Scientist: The target is a Streptosporangiaceae histidine kinase/HSP90-like ATPase domain-containing protein: MTATGDRRWPITSDLAGLRERIQLSATRAGLSGERLDNLLIAANEAAINVLEHGGGSGTVSIWQDDSFLTVDVTDSVGSLKPQDAVRGRPERGASRGFGLWLMSQLCDQLNIHQGPDGSRVRLRMRLHPSGS

The starting nanobody, numbered sequentially along the chain: QVQLVESGGSLVQPGGSLRLSCAASGRINNNYAIGWFRQAPGKEREFVAAIVLRLGGTNYADSAKGRFTLSRDNTKNTVYLQMNSLKPDDTAVYYCAARDLFAGSIDDGEYAYWGQGTQVTVSS

Predicted starting complex, target first:
Amino acid sequence: MTATGDRRWPITSDLAGLRERIQLSATRAGLSGERLDNLLIAANEAAINVLEHGGGSGTVSIWQDDSFLTVDVTDSVGSLKPQDAVRGRPERGASRGFGLWLMSQLCDQLNIHQGPDGSRVRLRMRLHPSGS
Amino acid sequence: QVQLVESGGSLVQPGGSLRLSCAASGRINNNYAIGWFRQAPGKEREFVAAIVLRLGGTNYADSAKGRFTLSRDNTKNTVYLQMNSLKPDDTAVYYCAARDLFAGSIDDGEYAYWGQGTQVTVSS
Repeated sequence: MTATGDRRWPITSDLAGLRERIQLSATRAGLSGERLDNLLIAANEAAINVLEHGGGSGTVSIWQDDSFLTVDVTDSVGSLKPQDAVRGRPERGASRGFGLWLMSQLCDQLNIHQGPDGSRVRLRMRLHPSGS
Repeated sequence: QVQLVESGGSLVQPGGSLRLSCAASGRINNNYAIGWFRQAPGKEREFVAAIVLRLGGTNYADSAKGRFTLSRDNTKNTVYLQMNSLKPDDTAVYYCAARDLFAGSIDDGEYAYWGQGTQVTVSS
């Protein structure tokens, strides 16, 4: 791994604390302004998805290489749930679909991997503006 | 400390149109999303559409796509829901709601602020 500043934290309901940790690493990587805010909002949405769907626990990690700052949000429980809690909250269900759409609009790349061990949402921000 | 006031609900005939307004005030800013929800008698509240103030991007429930258009006035904190081709099934109380995209905790990440609602009735 060529990344510097690799960080990993458990996801808790303290979303502000999560954003502060991401912000520290992201600013060290050179992200600022609107692009920083966009990443923080996207990470917020990804963490909410884990807390609402993934058994309420998971991790966030942040790392960079020469081209990208990457935030990985994972479900560490791999819970089995055909989620009745999500289904019983129509506004949450609509927010969840909206959240995935929002992540895709805010980040330069969004990758989603779902498997038997849980899920991973990968948010990537290009560190050097393309063509700028 | 966000306040939302809906207006524009009325009685219309099937096939008609209405424009609902949601005036937002207080500590609202571009870090919010504004959503429209509706609740018909005896049914659960359901999502209709939302706009992200930072991006202007919109998202619609399947029941609204192609018939409803969500927009905002960039000089005001007002969001509009233009509803066309109205059907009796659209009869409901329509609520405007706001969600802070920079929520500090999971409970704050829901639509926490709601208007009082405006009645839309599509008769016959």

Colleague: All structures and outcomes here are computed predictions, not measurements.

Scientist: Take p.Phe102His/p.Tyr111Lys in CDR3. Phe102 rests against target Arg19, Asp37, Leu40 and Ile41, its backbone hydrogen-bonding to Arg19; Tyr111 has no steady contact. Is this a weaker or stronger partner?

Colleague: Weaker, as predicted, so the starting design remains the current lead. His102 retains only the packing against Arg19 and Ile41, and Lys111 makes no lasting contact. A smaller, polar ring may suit this patch less, though either edit could be responsible.

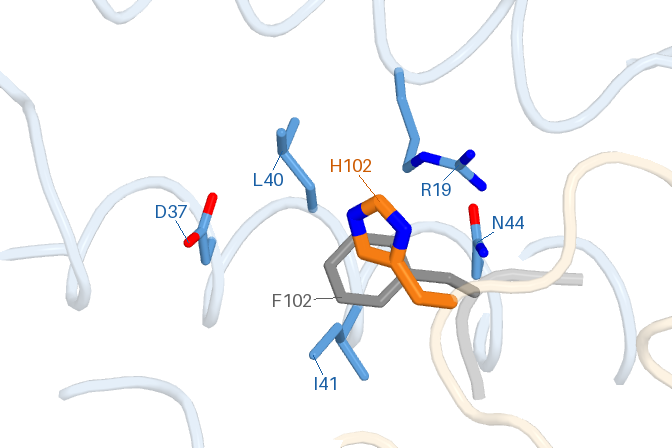
Binder p.Phe102His beside target Arg19, Asp37, Leu40 and Ile41, with the old side chain gray, the new orange and target residues blue. Only one of the repeated predictions is pictured each time, with dashes for its possible hydrogen bonds; a bond that most other predictions lack is treated as absent in the text.

Scientist: In CDR3, Arg99 forms a salt bridge with target Glu45, and Leu101 contacts target Ile41 and Leu102. Does p.Arg99Gly/p.Leu101Phe bind more poorly than the current lead?

Colleague: Yes, far more poorly in the prediction, with no reliable placement. Losing the charge pair or crowding in a ring could each explain it.

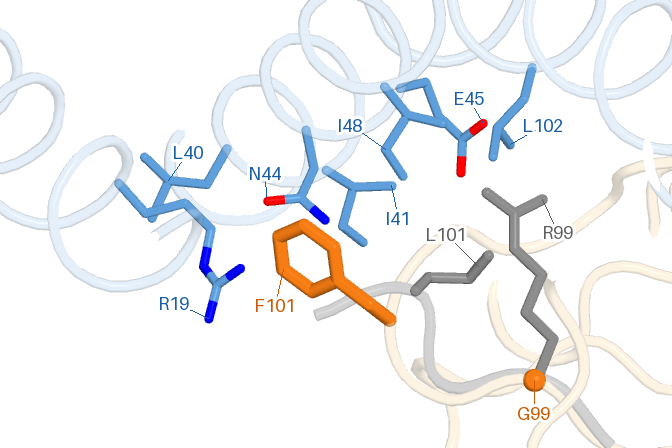
Binder p.Arg99Gly/p.Leu101Phe laid onto the earlier pose, near target Ile41, Glu45 and Leu102.

Scientist: Gly57 in CDR2 just grazes target Trp101. Would p.Gly57Leu be a stronger or weaker candidate?

Colleague: Stronger, the modelling suggests, and it becomes the current lead. Leu57 lies against target Trp101 and Gln105, probably covering helix surface that glycine leaves bare. Binder Ala103 gains a backbone hydrogen bond to target Asn44, although some other CDR2 packing lapses.

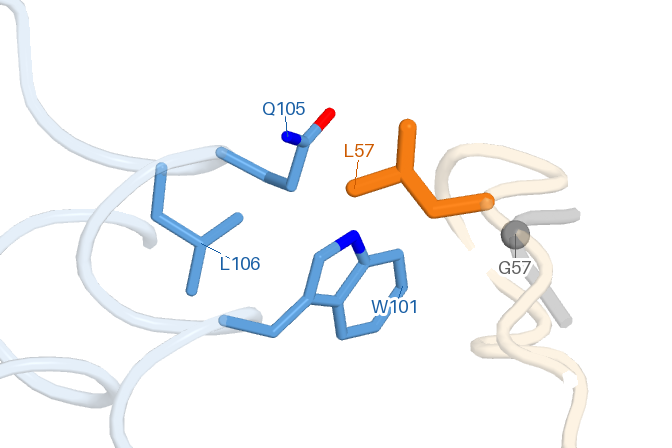
Binder p.Gly57Leu beside target Trp101, Gln105 and Leu106.

Scientist: Gly104 makes backbone hydrogen bonds with target Leu15 and Ala16, Glu110 sits by target Glu52 and Arg92, and Tyr111 now skims target Phe98. Does p.Gly104Tyr/p.Glu110Tyr/p.Tyr111Gly outperform the current lead?

Colleague: No, it is predicted to underperform badly. Tyr104 touches target Ala16 and Tyr110 target Ile48, but position 104's backbone bonds vanish, along with those to target Arg19 from Phe102 and Asn44 from Ala103. Replacing glycine may disrupt the close backbone approach, though the edits are not separated.

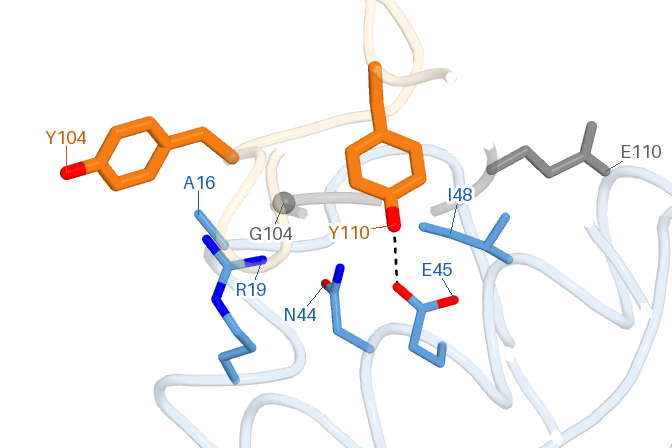
Binder p.Gly104Tyr/p.Glu110Tyr near target Ala16, Arg19 and Ile48, with the old binder laid onto the new pose.

Scientist: Arg54 in CDR2 hydrogen-bonds to target Asn38. Is p.Arg54Lys a weaker or stronger partner?

Colleague: Apparently neither in the prediction, so arginine stays. Lys54 trades that bond for contact with target Glu34. Either long, positive side chain seems to suit this acidic neighborhood.

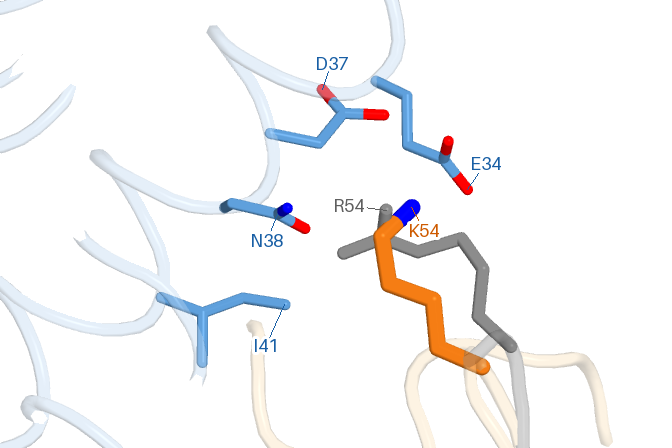
Binder p.Arg54Lys beside target Glu34, Asp37 and Asn38.

Scientist: Consider p.Arg54Asp/p.Ser105Leu/p.Ile106Leu. Besides Arg54's bond, Ser105 brushes target Ser13 and Leu15, while Ile106 pairs backbones with Ser13 and contacts target Ile48, Leu51 and Glu52. Is binding poorer?

Colleague: Yes, predicted binding is much poorer, with no dependable pose. Aspartate could be repelled by target Glu34 and Asp37, or the leucines could fit badly.

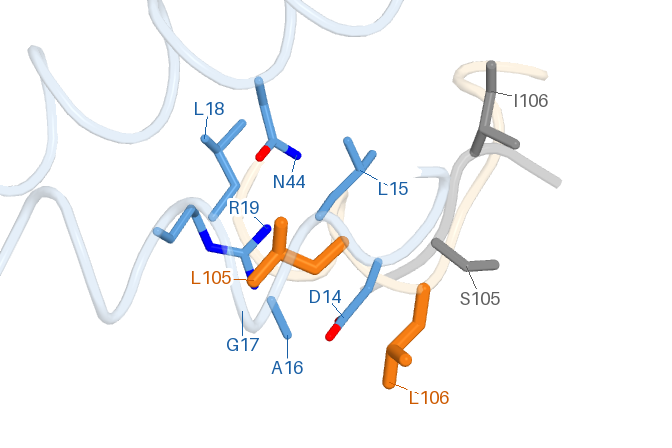
Binder p.Ser105Leu/p.Ile106Leu laid onto the earlier pose, near target Asp14, Leu15 and Ala16.

Scientist: Glu110 touches target Arg92 and lies near the like-charged target Glu52. Would p.Glu110Asp be stronger or weaker?

Colleague: Neither; it is computed as equivalent, and glutamate stays. Asp110 loses the Arg92 contact and remains near Glu52, so shortening the side chain probably leaves any repulsion unresolved.

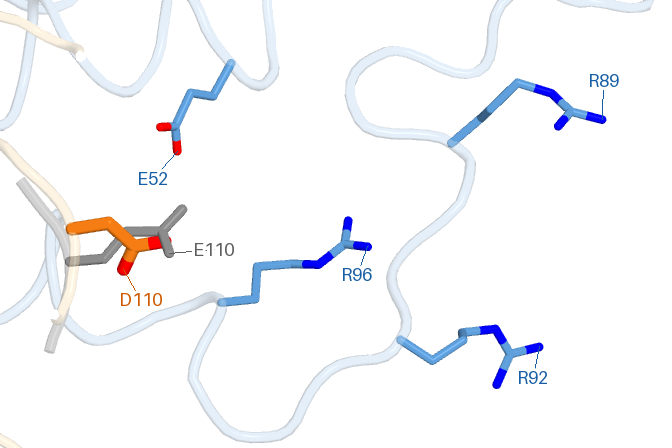
Binder p.Glu110Asp beside target Glu52 and Arg92.

Scientist: Return to Ser105 and Ile106, beside the target's Ser13 loop. Does p.Ser105Asn/p.Ile106Val outperform the current lead?

Colleague: It does in the prediction, and both edits carry forward. Asn105 nestles against Ser13 and hydrogen-bonds to its backbone, while Val106 preserves isoleucine's contacts. The new bond plausibly helps, though neither edit appears alone.

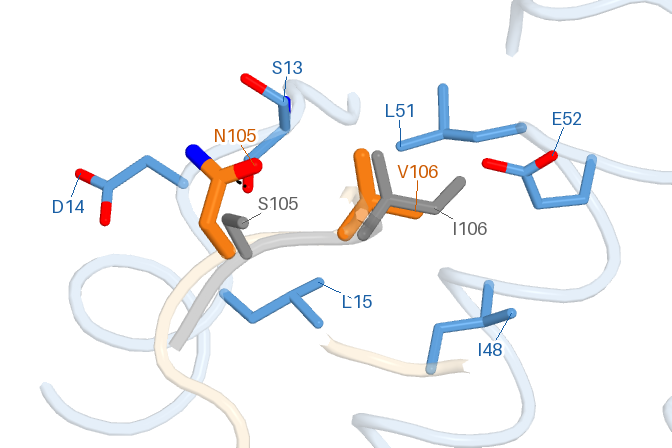
Binder p.Ser105Asn/p.Ile106Val beside target Ser13, Ile48, Leu51 and Glu52.

Scientist: Phe102 now contacts target Arg19, Leu40 and Ile41. Is p.Phe102Trp a weaker or stronger partner?

Colleague: Stronger, as modelled, making it the current lead. Trp102 keeps those contacts and the backbone bond to Arg19, and also reaches target Asp37. Its broader ring likely covers this helical patch more fully, consistent with the smaller histidine's poorer showing.

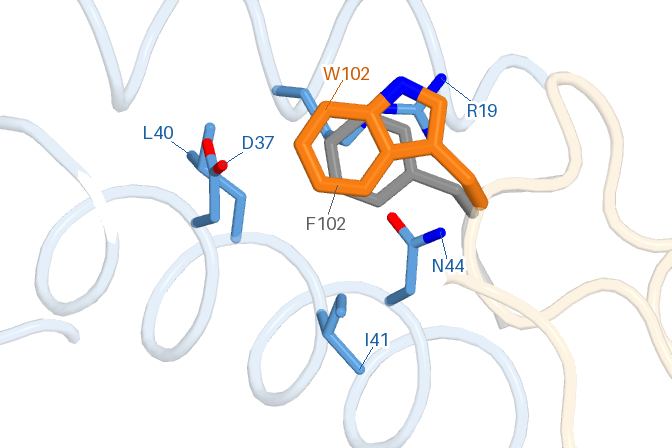
Binder p.Phe102Trp beside target Arg19, Asp37, Leu40 and Ile41.

Scientist: Arg54 hydrogen-bonds to target Asn38 and Glu34's backbone; Val106 contacts target Ser13, Leu15, Ile48, Leu51 and Glu52. Does p.Arg54Thr/p.Val106Ser bind more poorly?

Colleague: Yes, the prediction is far poorer and yields no trustworthy arrangement. Threonine lacks arginine's reach and charge, and serine offers little to a largely hydrophobic patch; either could matter.

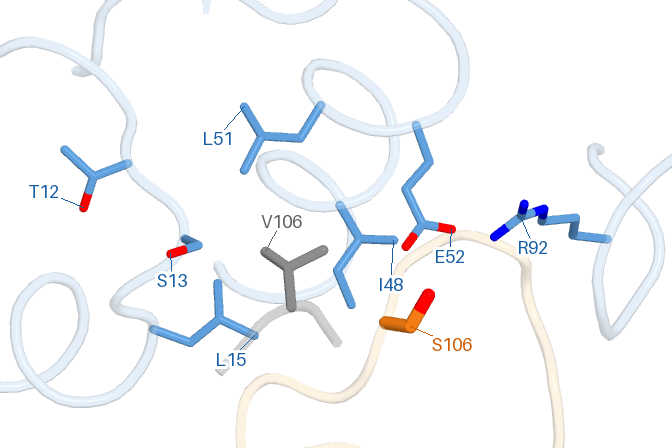
Binder p.Val106Ser laid onto the earlier pose, near target Leu15, Ile48 and Leu51.

Scientist: Tyr111 holds no steady target contact in the current lead. Would p.Tyr111Ser be stronger or weaker?

Colleague: Much weaker, by prediction. Ser111 only grazes target Glu52, while binder Trp102 loses target Asp37 and Val106 loses Glu52. Tyrosine's own contacts don't explain this; it may support CDR3's shape. That would also fit the earlier candidates replacing it with lysine or glycine.

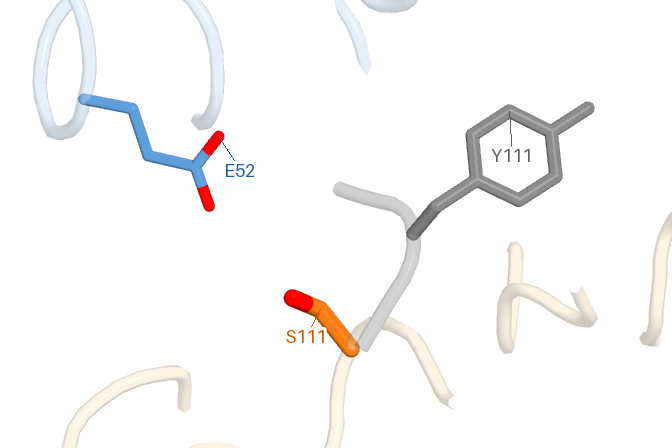
Binder p.Tyr111Ser near target Glu52, with the old binder laid onto the new pose.

Scientist: Ala33 in CDR1 lightly touches target Phe98. Does p.Ala33Tyr outperform the current lead?

Colleague: No, it is expected to fall far short. Tyr33 does lie against Phe98, but binder Arg54 loses its bond to target Asn38. Perhaps the bulky ring displaces neighboring loops, so added contact need not mean better fit.

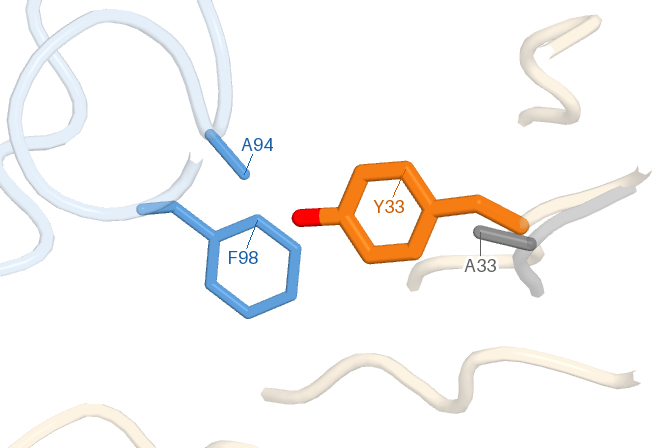
Binder p.Ala33Tyr beside target Ala94 and Phe98.

Scientist: In CDR2, Leu55 touches target Glu34, and Leu57 meets target Trp101 and Gln105. Is p.Leu55Glu/p.Leu57Tyr a weaker or stronger partner?

Colleague: Far weaker, the modelling indicates. Tyr57 keeps leucine's partners, but Glu55 puts negative charge beside Glu34, and binder Asn59 loses target Phe98. Repulsion is the likelier cause, although tyrosine may contribute.

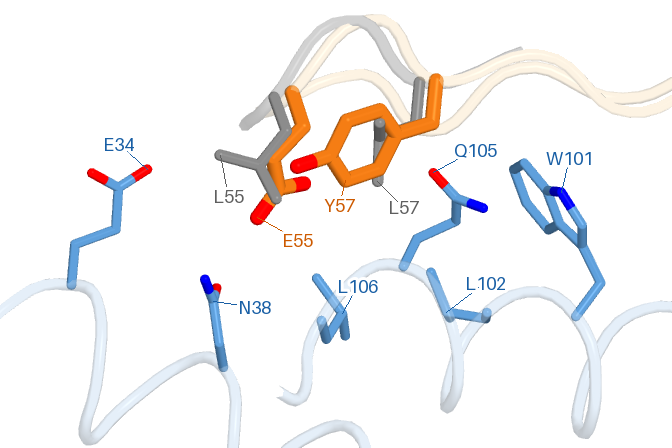
Binder p.Leu55Glu/p.Leu57Tyr near target Glu34, Trp101 and Gln105.

Scientist: Leu101 contacts target Leu102, and its backbone hydrogen-bonds to target Asn44. Does p.Leu101Arg bind more poorly?

Colleague: Yes, predicted binding drops sharply, and the placement is uncertain. A long, charged side chain probably fits badly in this hydrophobic spot. With the earlier phenylalanine candidate, that suggests leucine's size matters too.

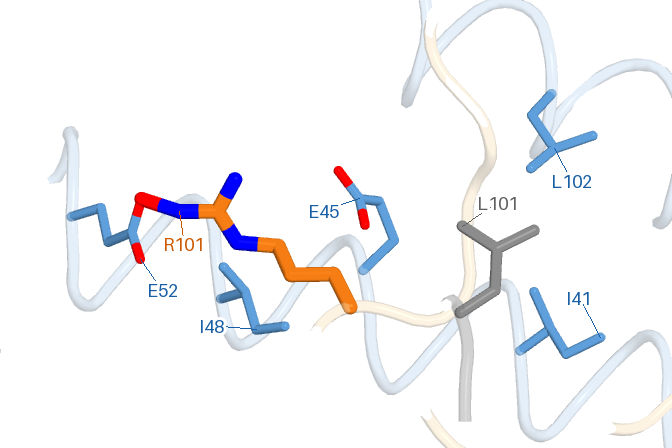
Binder p.Leu101Arg near target Ile41, Glu45 and Leu102.

Scientist: Asn31 in CDR1 skims target Ile41, Leu57 meets target Trp101 and Gln105, and Gly109 in CDR3 brushes target Ile48. Would p.Asn31Lys/p.Leu57Arg/p.Gly109Ala be stronger or weaker?

Colleague: Stronger, the prediction says, and all three carry forward. Lys31 forms a salt bridge with target Asp37, Arg57 lies against Trp101 while hydrogen-bonding to Gln105, and Ala109's methyl meets Ile48. These gains seem to outweigh Ala103's lost bond to target Asn44, but no single edit can be credited.

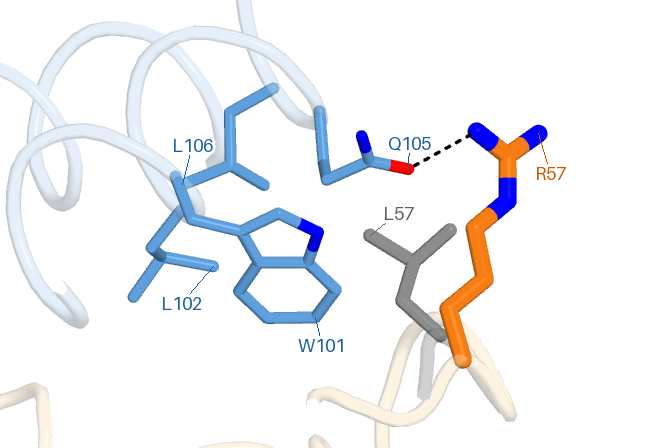
Binder p.Leu57Arg beside target Trp101, Leu102, Gln105 and Leu106.

Scientist: Which design is best overall?

Colleague: That one, with a confidently modelled interface and predicted binding far better than the start's. It carries p.Asn31Lys/p.Gly57Arg/p.Phe102Trp/p.Ser105Asn/p.Ile106Val/p.Gly109Ala: QVQLVESGGSLVQPGGSLRLSCAASGRINNKYAIGWFRQAPGKEREFVAAIVLRLGRTNYADSAKGRFTLSRDNTKNTVYLQMNSLKPDDTAVYYCAARDLWAGNVDDAEYAYWGQGTQVTVSS

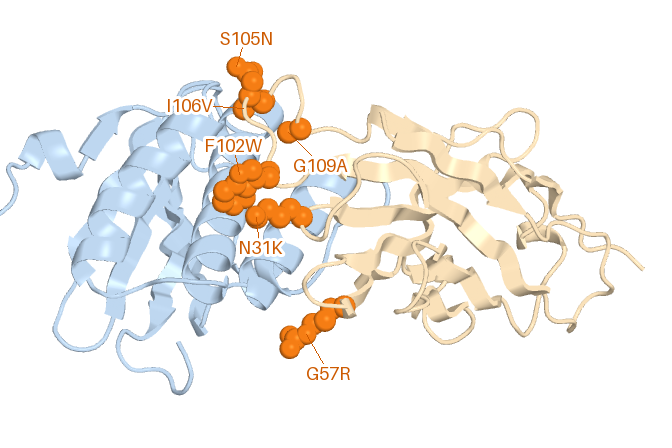
The final complex, target pale blue and binder pale orange, with side chains that differ from the start as orange spheres.

Scientist: What does this target want from a binder?

Colleague: The predictions favor a CDR3 anchored by backbone hydrogen bonds to target Ser13, Leu15, Ala16, Arg19 and Asn44. On the binder, that goes with leucine at 101, a large aromatic at 102, glycine at 104, a hydrogen-bonding asparagine at 105, a branched hydrophobic residue at 106 and alanine at 109.

They also favor positive side chains at binder 31, 54 and 99, facing the acidic stretch from target Glu34 to Glu45. Binder Ala50, Val52, Leu55, Asn59 and a long side chain at 57 cover the helix from target Phe98 to Leu106.

They disfavor bulk at binder 33, arginine at 101 and replacing Tyr111, despite its lack of steady contact. Less certainly, since these come from combined edits, they argue against acidic residues at 54 or 55, a large side chain at 104 and a small polar one at 106.